Nanobody variants against a bacterial N-acetyltransferase domain-containing protein

The nanobody covers a mixed surface of helices, strands and loops on its target, a bacterial N-acetyltransferase domain-containing protein. This surface includes a nonpolar patch, a tryptophan and a stretch rich in lysine and arginine. All structures and effects on binding described here are computed, not measured.

Target sequence: MHLEFKRLTQIKPADITALNNHPKVLQQMPLGSPDFDDGKSRNWAEEKDAQWEINGYGPWAFVIDDVFAGWGGLQKEGDDADLALVLHPDFWGTGKIICDEIIRHAFDEIHLTSITILLPLSRKVSRFITRYGFQPDGSVNYDGVDFRRFRLFSDHTDGHD

Starting nanobody sequence: QVQLQESGGGLVQAGGSLRLSCAASGSIFNDNDVGWYRQAPGKQREFVAISVDGKTTYAGSVKGRFTISRDNAKNTVYLQMNSLEPEDTAVYYCNVEGIFDEYWGQGTQVTVSA

Predicted complex (target, then binder):
Amino acid sequence: MHLEFKRLTQIKPADITALNNHPKVLQQMPLGSPDFDDGKSRNWAEEKDAQWEINGYGPWAFVIDDVFAGWGGLQKEGDDADLALVLHPDFWGTGKIICDEIIRHAFDEIHLTSITILLPLSRKVSRFITRYGFQPDGSVNYDGVDFRRFRLFSDHTDGHD
Amino acid sequence: QVQLQESGGGLVQAGGSLRLSCAASGSIFNDNDVGWYRQAPGKQREFVAISVDGKTTYAGSVKGRFTISRDNAKNTVYLQMNSLEPEDTAVYYCNVEGIFDEYWGQGTQVTVSA
Repeated sequence: MHLEFKRLTQIKPADITALNNHPKVLQQMPLGSPDFDDGKSRNWAEEKDAQWEINGYGPWAFVIDDVFAGWGGLQKEGDDADLALVLHPDFWGTGKIICDEIIRHAFDEIHLTSITILLPLSRKVSRFITRYGFQPDGSVNYDGVDFRRFRLFSDHTDGHD
Repeated sequence: QVQLQESGGGLVQAGGSLRLSCAASGSIFNDNDVGWYRQAPGKQREFVAISVDGKTTYAGSVKGRFTISRDNAKNTVYLQMNSLEPEDTAVYYCNVEGIFDEYWGQGTQVTVSA
């Protein structure tokens, strides 16, 4: 398996459309919208990519064996750098290797002091969350949907190695 | 779409052996936790075996008789079950736990006759 991180503007808009409209992806994203077309996908990718210049970090496209597998990375959420990960169902199960690289990038290259993950209440908190050293950090409500927030500090990466 | 498919169940006499397989349609066993669980009629699903980062852990009732193993190149996980007892009769499920997702197979029936 060969994993590459690319910029979202390098991805064909049709592939973004297929992912973001995928029924199984939308089931995992309480705030997701099924209204993408290729024009909207191109604009969306440009807007997502602009985060890199504005914030100094941003989202990636994940490419596995030359196939667009999903997108995610660190996005600004208030004062936090929030780890988000959206994968095509065919690549569910690769989240740990992608997450490992995002965390390494956050702490070793960007030098953030902490990052967050937001999990909707409908998701089980996996053993990986605790294994990485994420600690509970309250809850957040977005558009009527409750999320559990977890925080990983740069000096508490016990499950990272 | 990734799916898990168990196989290798069946009817066996006490003291016999079976090998269960769990095949995936995608590469989901690498770097994820992989396990076997079982559910007898009228009981809750119970833990049997798990492989976490190459370390294996077993329920006390099966330790020394059952062995979990992986073949990541074939996207397959195995449960070798030796010295089977009637109390091992259950539907056996494979499970994969990733960081944001969890997968269960449909189950395979194991029946151990006295």

In the starting model, CDR3 supplies most of the interface. Its F100 lies against target L85, I117 and L119, its I99 meets a patch around target C99 and F128, and its E97 forms salt bridges with target K124 and R127. Each variant is made from, and compared with, the working design, meaning the best one so far.

1. With S27G in CDR1 and F100P in CDR3, the variant is a poorer predicted binder than the starting design, which is kept. Binder S27 has no stable contact, whereas F100 covers nonpolar residues on the target's strands. The variant cannot be placed reliably. Losing the aromatic ring and constraining the loop with proline is a plausible cause, although S27G may contribute.

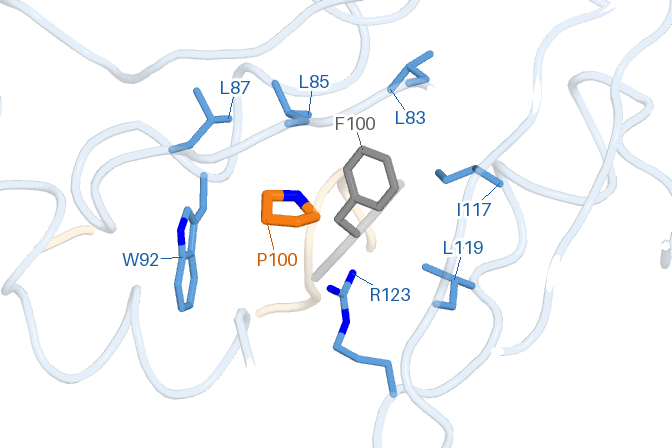
F100P near target L85, I117 and L119, with the old side chain in gray, the new one in orange and target residues in blue. Dashes in these pictures mark polar contacts in a single prediction; the text counts only contacts that most of the models share.

2. D101L in CDR3 is expected to give a stronger binder, and this becomes the working design. The aspartate lies against target W92 and hydrogen-bonds to the backbone of target G93. Leucine keeps only the W92 contact, but its nonpolar side chain probably suits the indole ring better. Nearby, binder I28 also reaches W92, and binder V2 engages target K24 and P89 as Q1 loses its hydrogen bonds.

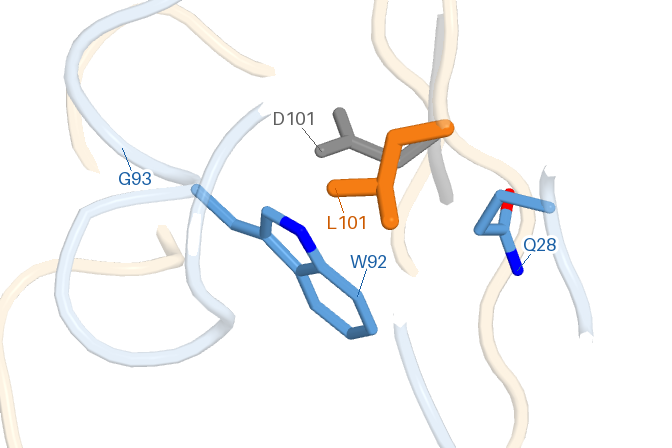
D101L beside target Q28, W92 and G93.

3. Combining D31G, D33E, G98V and Y103G yields a far poorer predicted binder. In the working design, D31 touches target K96, D33 pairs with target R131, the G98 backbone bonds to target S126, and Y103 links target K24 and W92. The variant has no dependable pose. Removal of the tyrosine ring or crowding at position 98 could be responsible, but the effects cannot be separated.

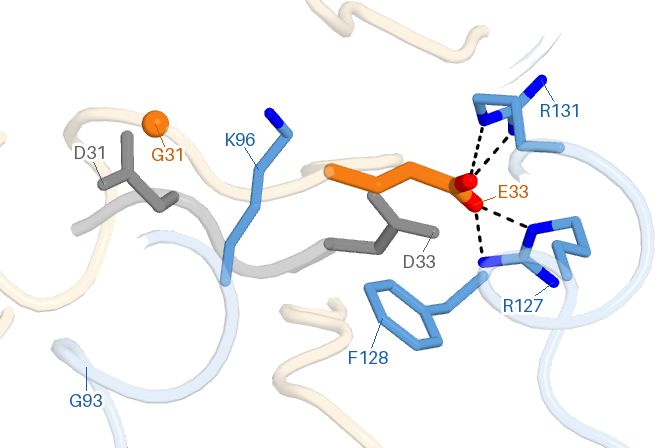
D33E and D31G with target G93, K96, R127, F128 and R131.

4. The variant carrying I50D and V52W in CDR2 and E97V and G98L in CDR3 is inferior by the score. Binder W52 gains contact with target R131, while D50 loses the contact that isoleucine makes with target R127. Binder V97 touches target S126 but cannot form the salt bridges to K124 and R127, and binder L98 trades a backbone bond to S126 for contact with target W92. The added nonpolar contacts apparently fail to offset the lost polar ones.

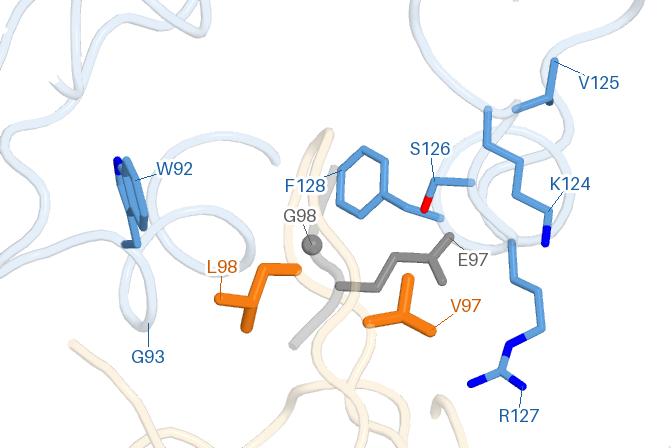
E97V and G98L among target W92, K124, S126 and R127.

5. On its own, D31N is expected to make a weaker binder. The neutral amide touches target I97 instead of K96. Binder D33 gains a salt bridge to target R127, but V2 leaves target K24 and P89, and N32 loses its bond to the target W92 backbone. These indirect losses may matter more than the change of charge.

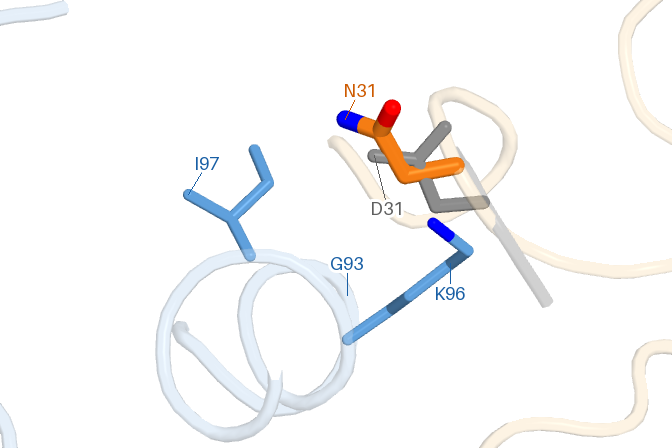
D31N near target G93, K96 and I97.

6. E97D together with I99M is far inferior by the score. Before replacement, binder E97 bridges target K124 and R127, and I99 rests against target C99, F128 and Y132. The variant's placement is too uncertain to assign contacts. A shorter acid or a more flexible nonpolar side chain could each unsettle CDR3, and this pair does not distinguish them.

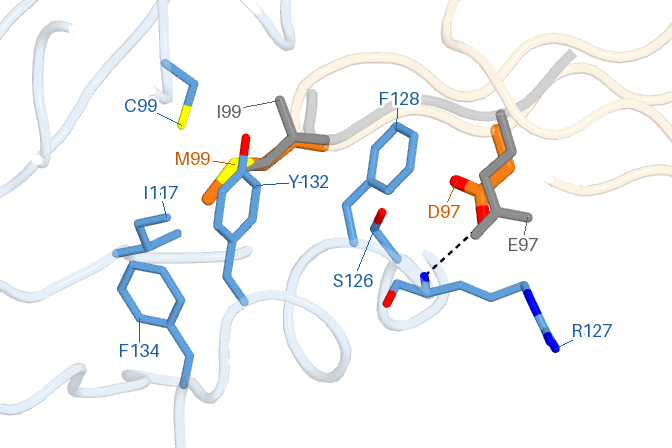
I99M and E97D with target C99, R127, F128 and Y132.

7. S27Y, G98D, L101H and E102Q produce a poorer predicted binder. Binder Y27 reaches new surface at target M1, I64, F91 and T94 and hydrogen-bonds to target D65. Binder D98 bonds to the target G93 backbone in place of glycine's bond to S126, H101 stays on target W92, and Q102 remains marginal. However, binder V2 and I28 lose contacts that accompany leucine at 101, so the tyrosine's extra surface may not compensate for disruption around W92.

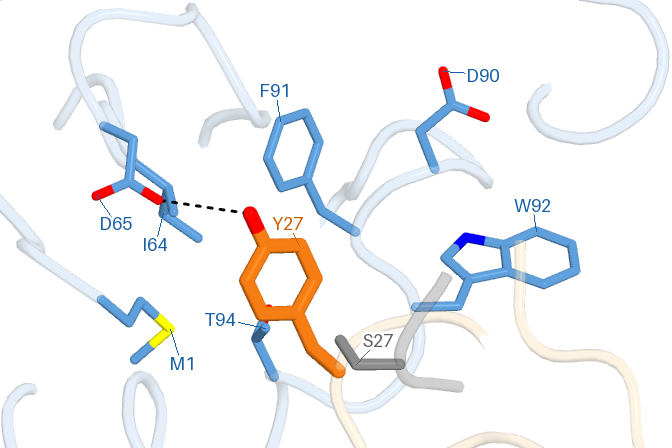
S27Y with target M1, I64, D65, F91 and T94.

8. The pair D31S and T57E gives a better predicted binder, and both replacements join D101L in the working design. Binder S31 only grazes the target, whereas E57 forms a salt bridge with target R127 from a position that previously has no steady contact. Binder E97, F100 and E102 also gain contacts, although I99 leaves target F128. The new charge pair is a likely contributor, but neither replacement is tested alone.

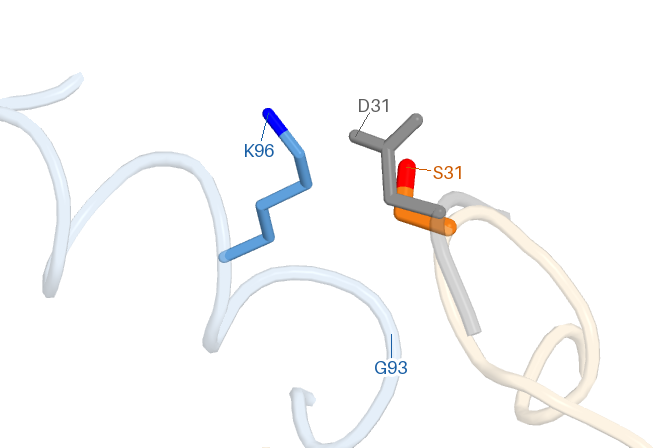
D31S beside target G93 and K96.

9. With E57D and E102D, the variant is expected to be a much weaker binder. Both acids become one methylene shorter, and binder D57 no longer reaches target R127. Binder D102 forms a salt bridge with target K124 but gives up the glutamate's links to target Q28 and R123. Binder V2 and I28 lose contacts too. Since charge is unchanged, reach probably matters at one or both positions.

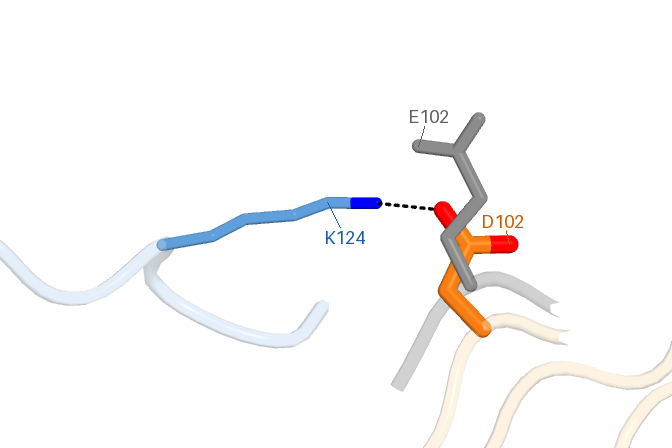
E102D near target K124, with the old binder superimposed on the new pose.

10. V52I leaves the design about level by the score and is not carried forward. Valine and isoleucine both merely brush target R127 and R131, so the extra carbon appears to find little to fill here.

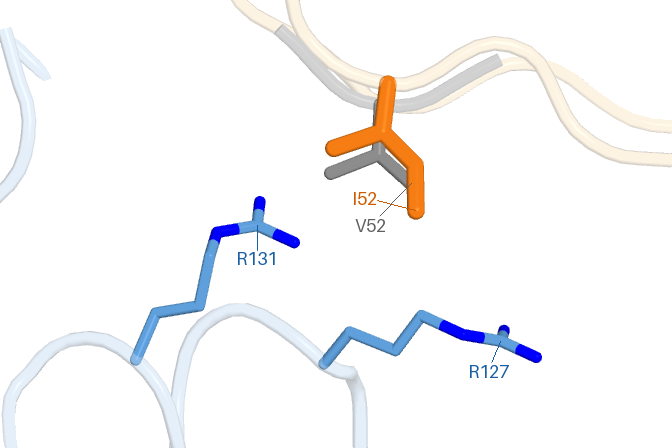
V52I beside target R127 and R131.

11. S31L, N32K, E57W and E97Y make a far poorer predicted binder, for which no reliable arrangement emerges. Binder S31 has only light contacts to lose, but N32 bonds to the target W92 backbone, and the two glutamates supply salt bridges to target K124 and R127. Removing both acids while adding a lysine probably suits this basic surface badly, and added bulk may also interfere.

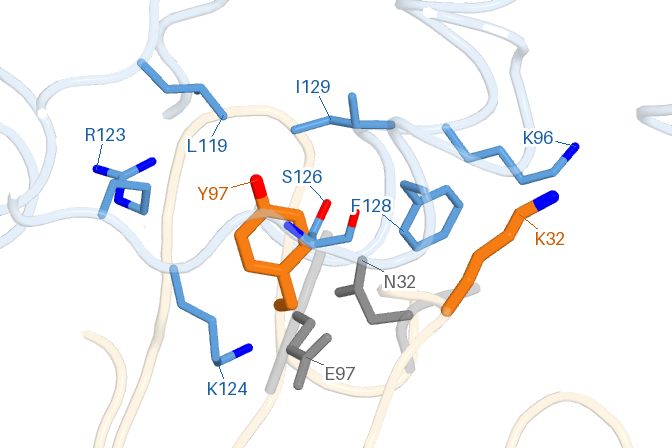
E97Y and N32K, overlaid on the earlier design's pose, with target K96, K124, S126 and F128.

12. The variant with F100W and Y103R is far inferior by the score. In the working design, F100 fits against target L83, A84, L85, I117 and L119, while Y103 lies on target W92 and bonds to target K24. The variant's own contacts cannot be trusted. Tryptophan may be too large for the nonpolar site, and arginine would bring positive charge close to K24.

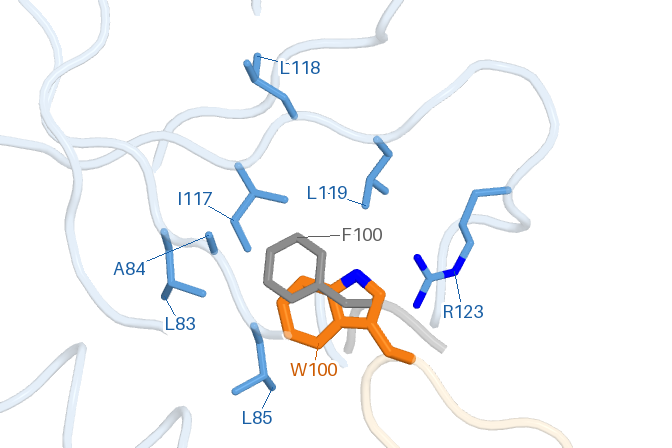
F100W among target L83, A84, L85, I117 and L119.

13. Together, I50D, S51Y, V52I and E97D are superior by the score, and all enter the working design. Binder D97 keeps the salt bridge to target K124 but releases R127, which now pairs with binder D50. Binder I52 settles against target R127, F128 and R131, while Y51 only skims R127. Binder D53 takes over from D33 as the partner of target R131. I50D, V52I and E97D each appear in earlier discarded variants, which suggests that their value depends on their neighbors, with D50 perhaps covering for the shorter acid at 97.

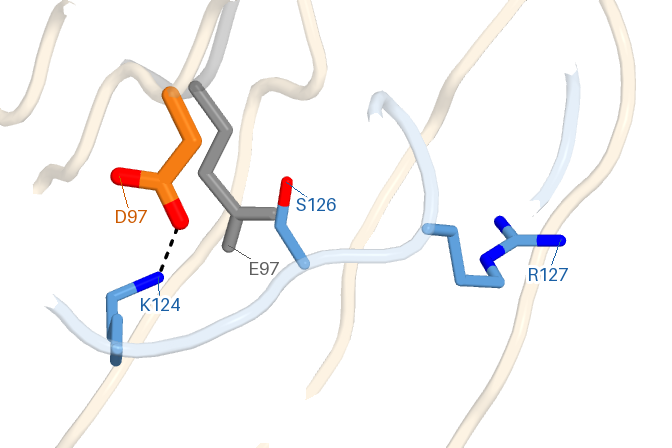
E97D with target K124, S126 and R127.

14. I28L with the reversal D97E is expected to give a weaker binder, so both are dropped. Binder L28 still touches target W92, and E97 keeps the salt bridge to target K124 but loses contact with S126. Elsewhere, binder I52 and L101 leave target F128 and Q28 respectively, and target R131 returns from binder D53 to D33. The longer acid may fit the remodeled CDR2 less well, although I28L could also be responsible.

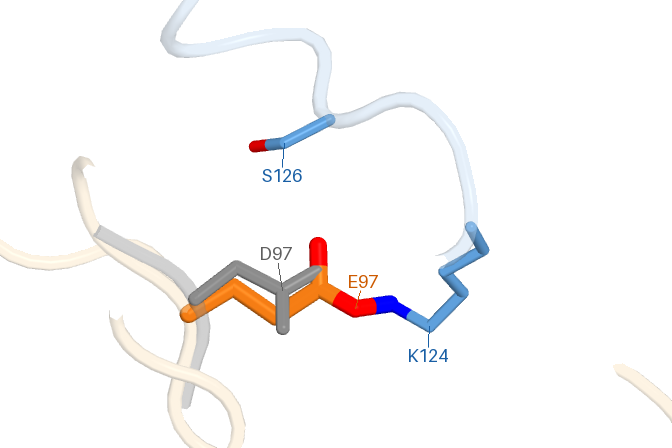
D97E beside target K124 and S126.

15. E102D alone gives a comparable predicted binder, and the working design keeps glutamate. The aspartate retains the backbone bond to target Q28 and moves its salt bridge from target R123 to K124, while binder Y37 loses its bond to K124. One charge pair seems to substitute for the other. This points toward E57D as the costlier replacement in variant 9, though the backgrounds differ.

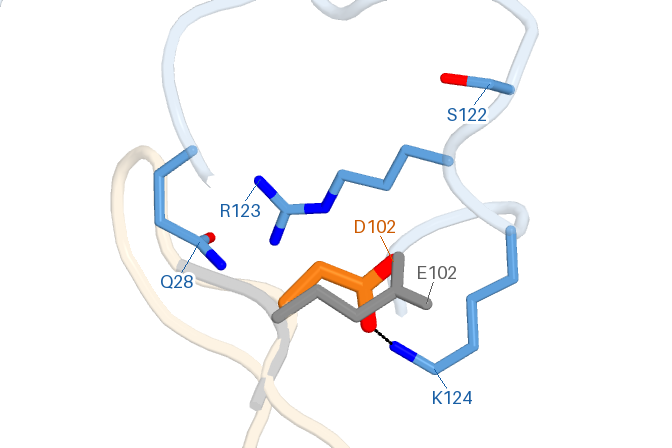
E102D with target Q28, S122, R123 and K124.

The best design overall is variant 13, a far better predicted binder than the starting nanobody, with a confidently modeled interface. It carries D31S, I50D, S51Y, V52I, T57E, E97D and D101L.

Final sequence: QVQLQESGGGLVQAGGSLRLSCAASGSIFNSNDVGWYRQAPGKQREFVADYIDGKTEYAGSVKGRFTISRDNAKNTVYLQMNSLEPEDTAVYYCNVDGIFLEYWGQGTQVTVSA

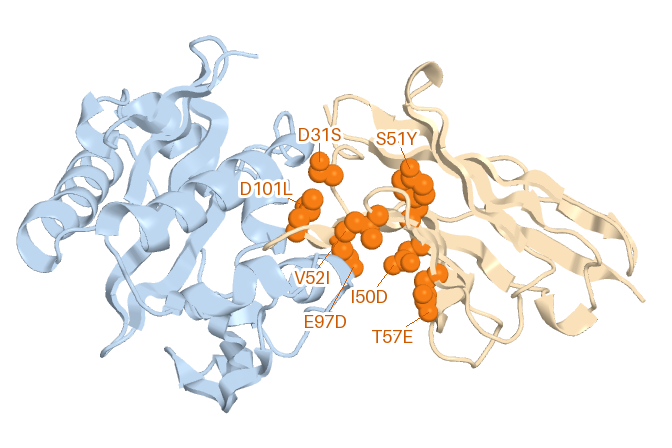
The whole final complex, with the target in pale blue, the binder in pale orange and side chains that differ from the start as orange spheres.

Against this target, the predictions favor a nonpolar center in CDR3: isoleucine at 99 against target C99 and F128, phenylalanine at 100 on the strands around target L85 and I117, and leucine at 101 on target W92. Binder V2, I28 and Y103 complete the cover of that tryptophan. D101L is the only gain traced to a single replacement, so support for the other positions comes from contacts and combined changes.

The predictions also favor acids facing the target's basic stretch, with binder D50 at target R127, D53 at R131, D97 at K124 and E102 at R123. Their preferred length depends on position: glutamate appears better at 57, aspartate suits 97 alongside the remodeled CDR2, and either serves at 102 in the final design. They disfavor combinations that strip these acids, add positive charge, or replace binder I99, F100 or Y103, as well as those that gain peripheral contacts while loosening the cluster around target W92.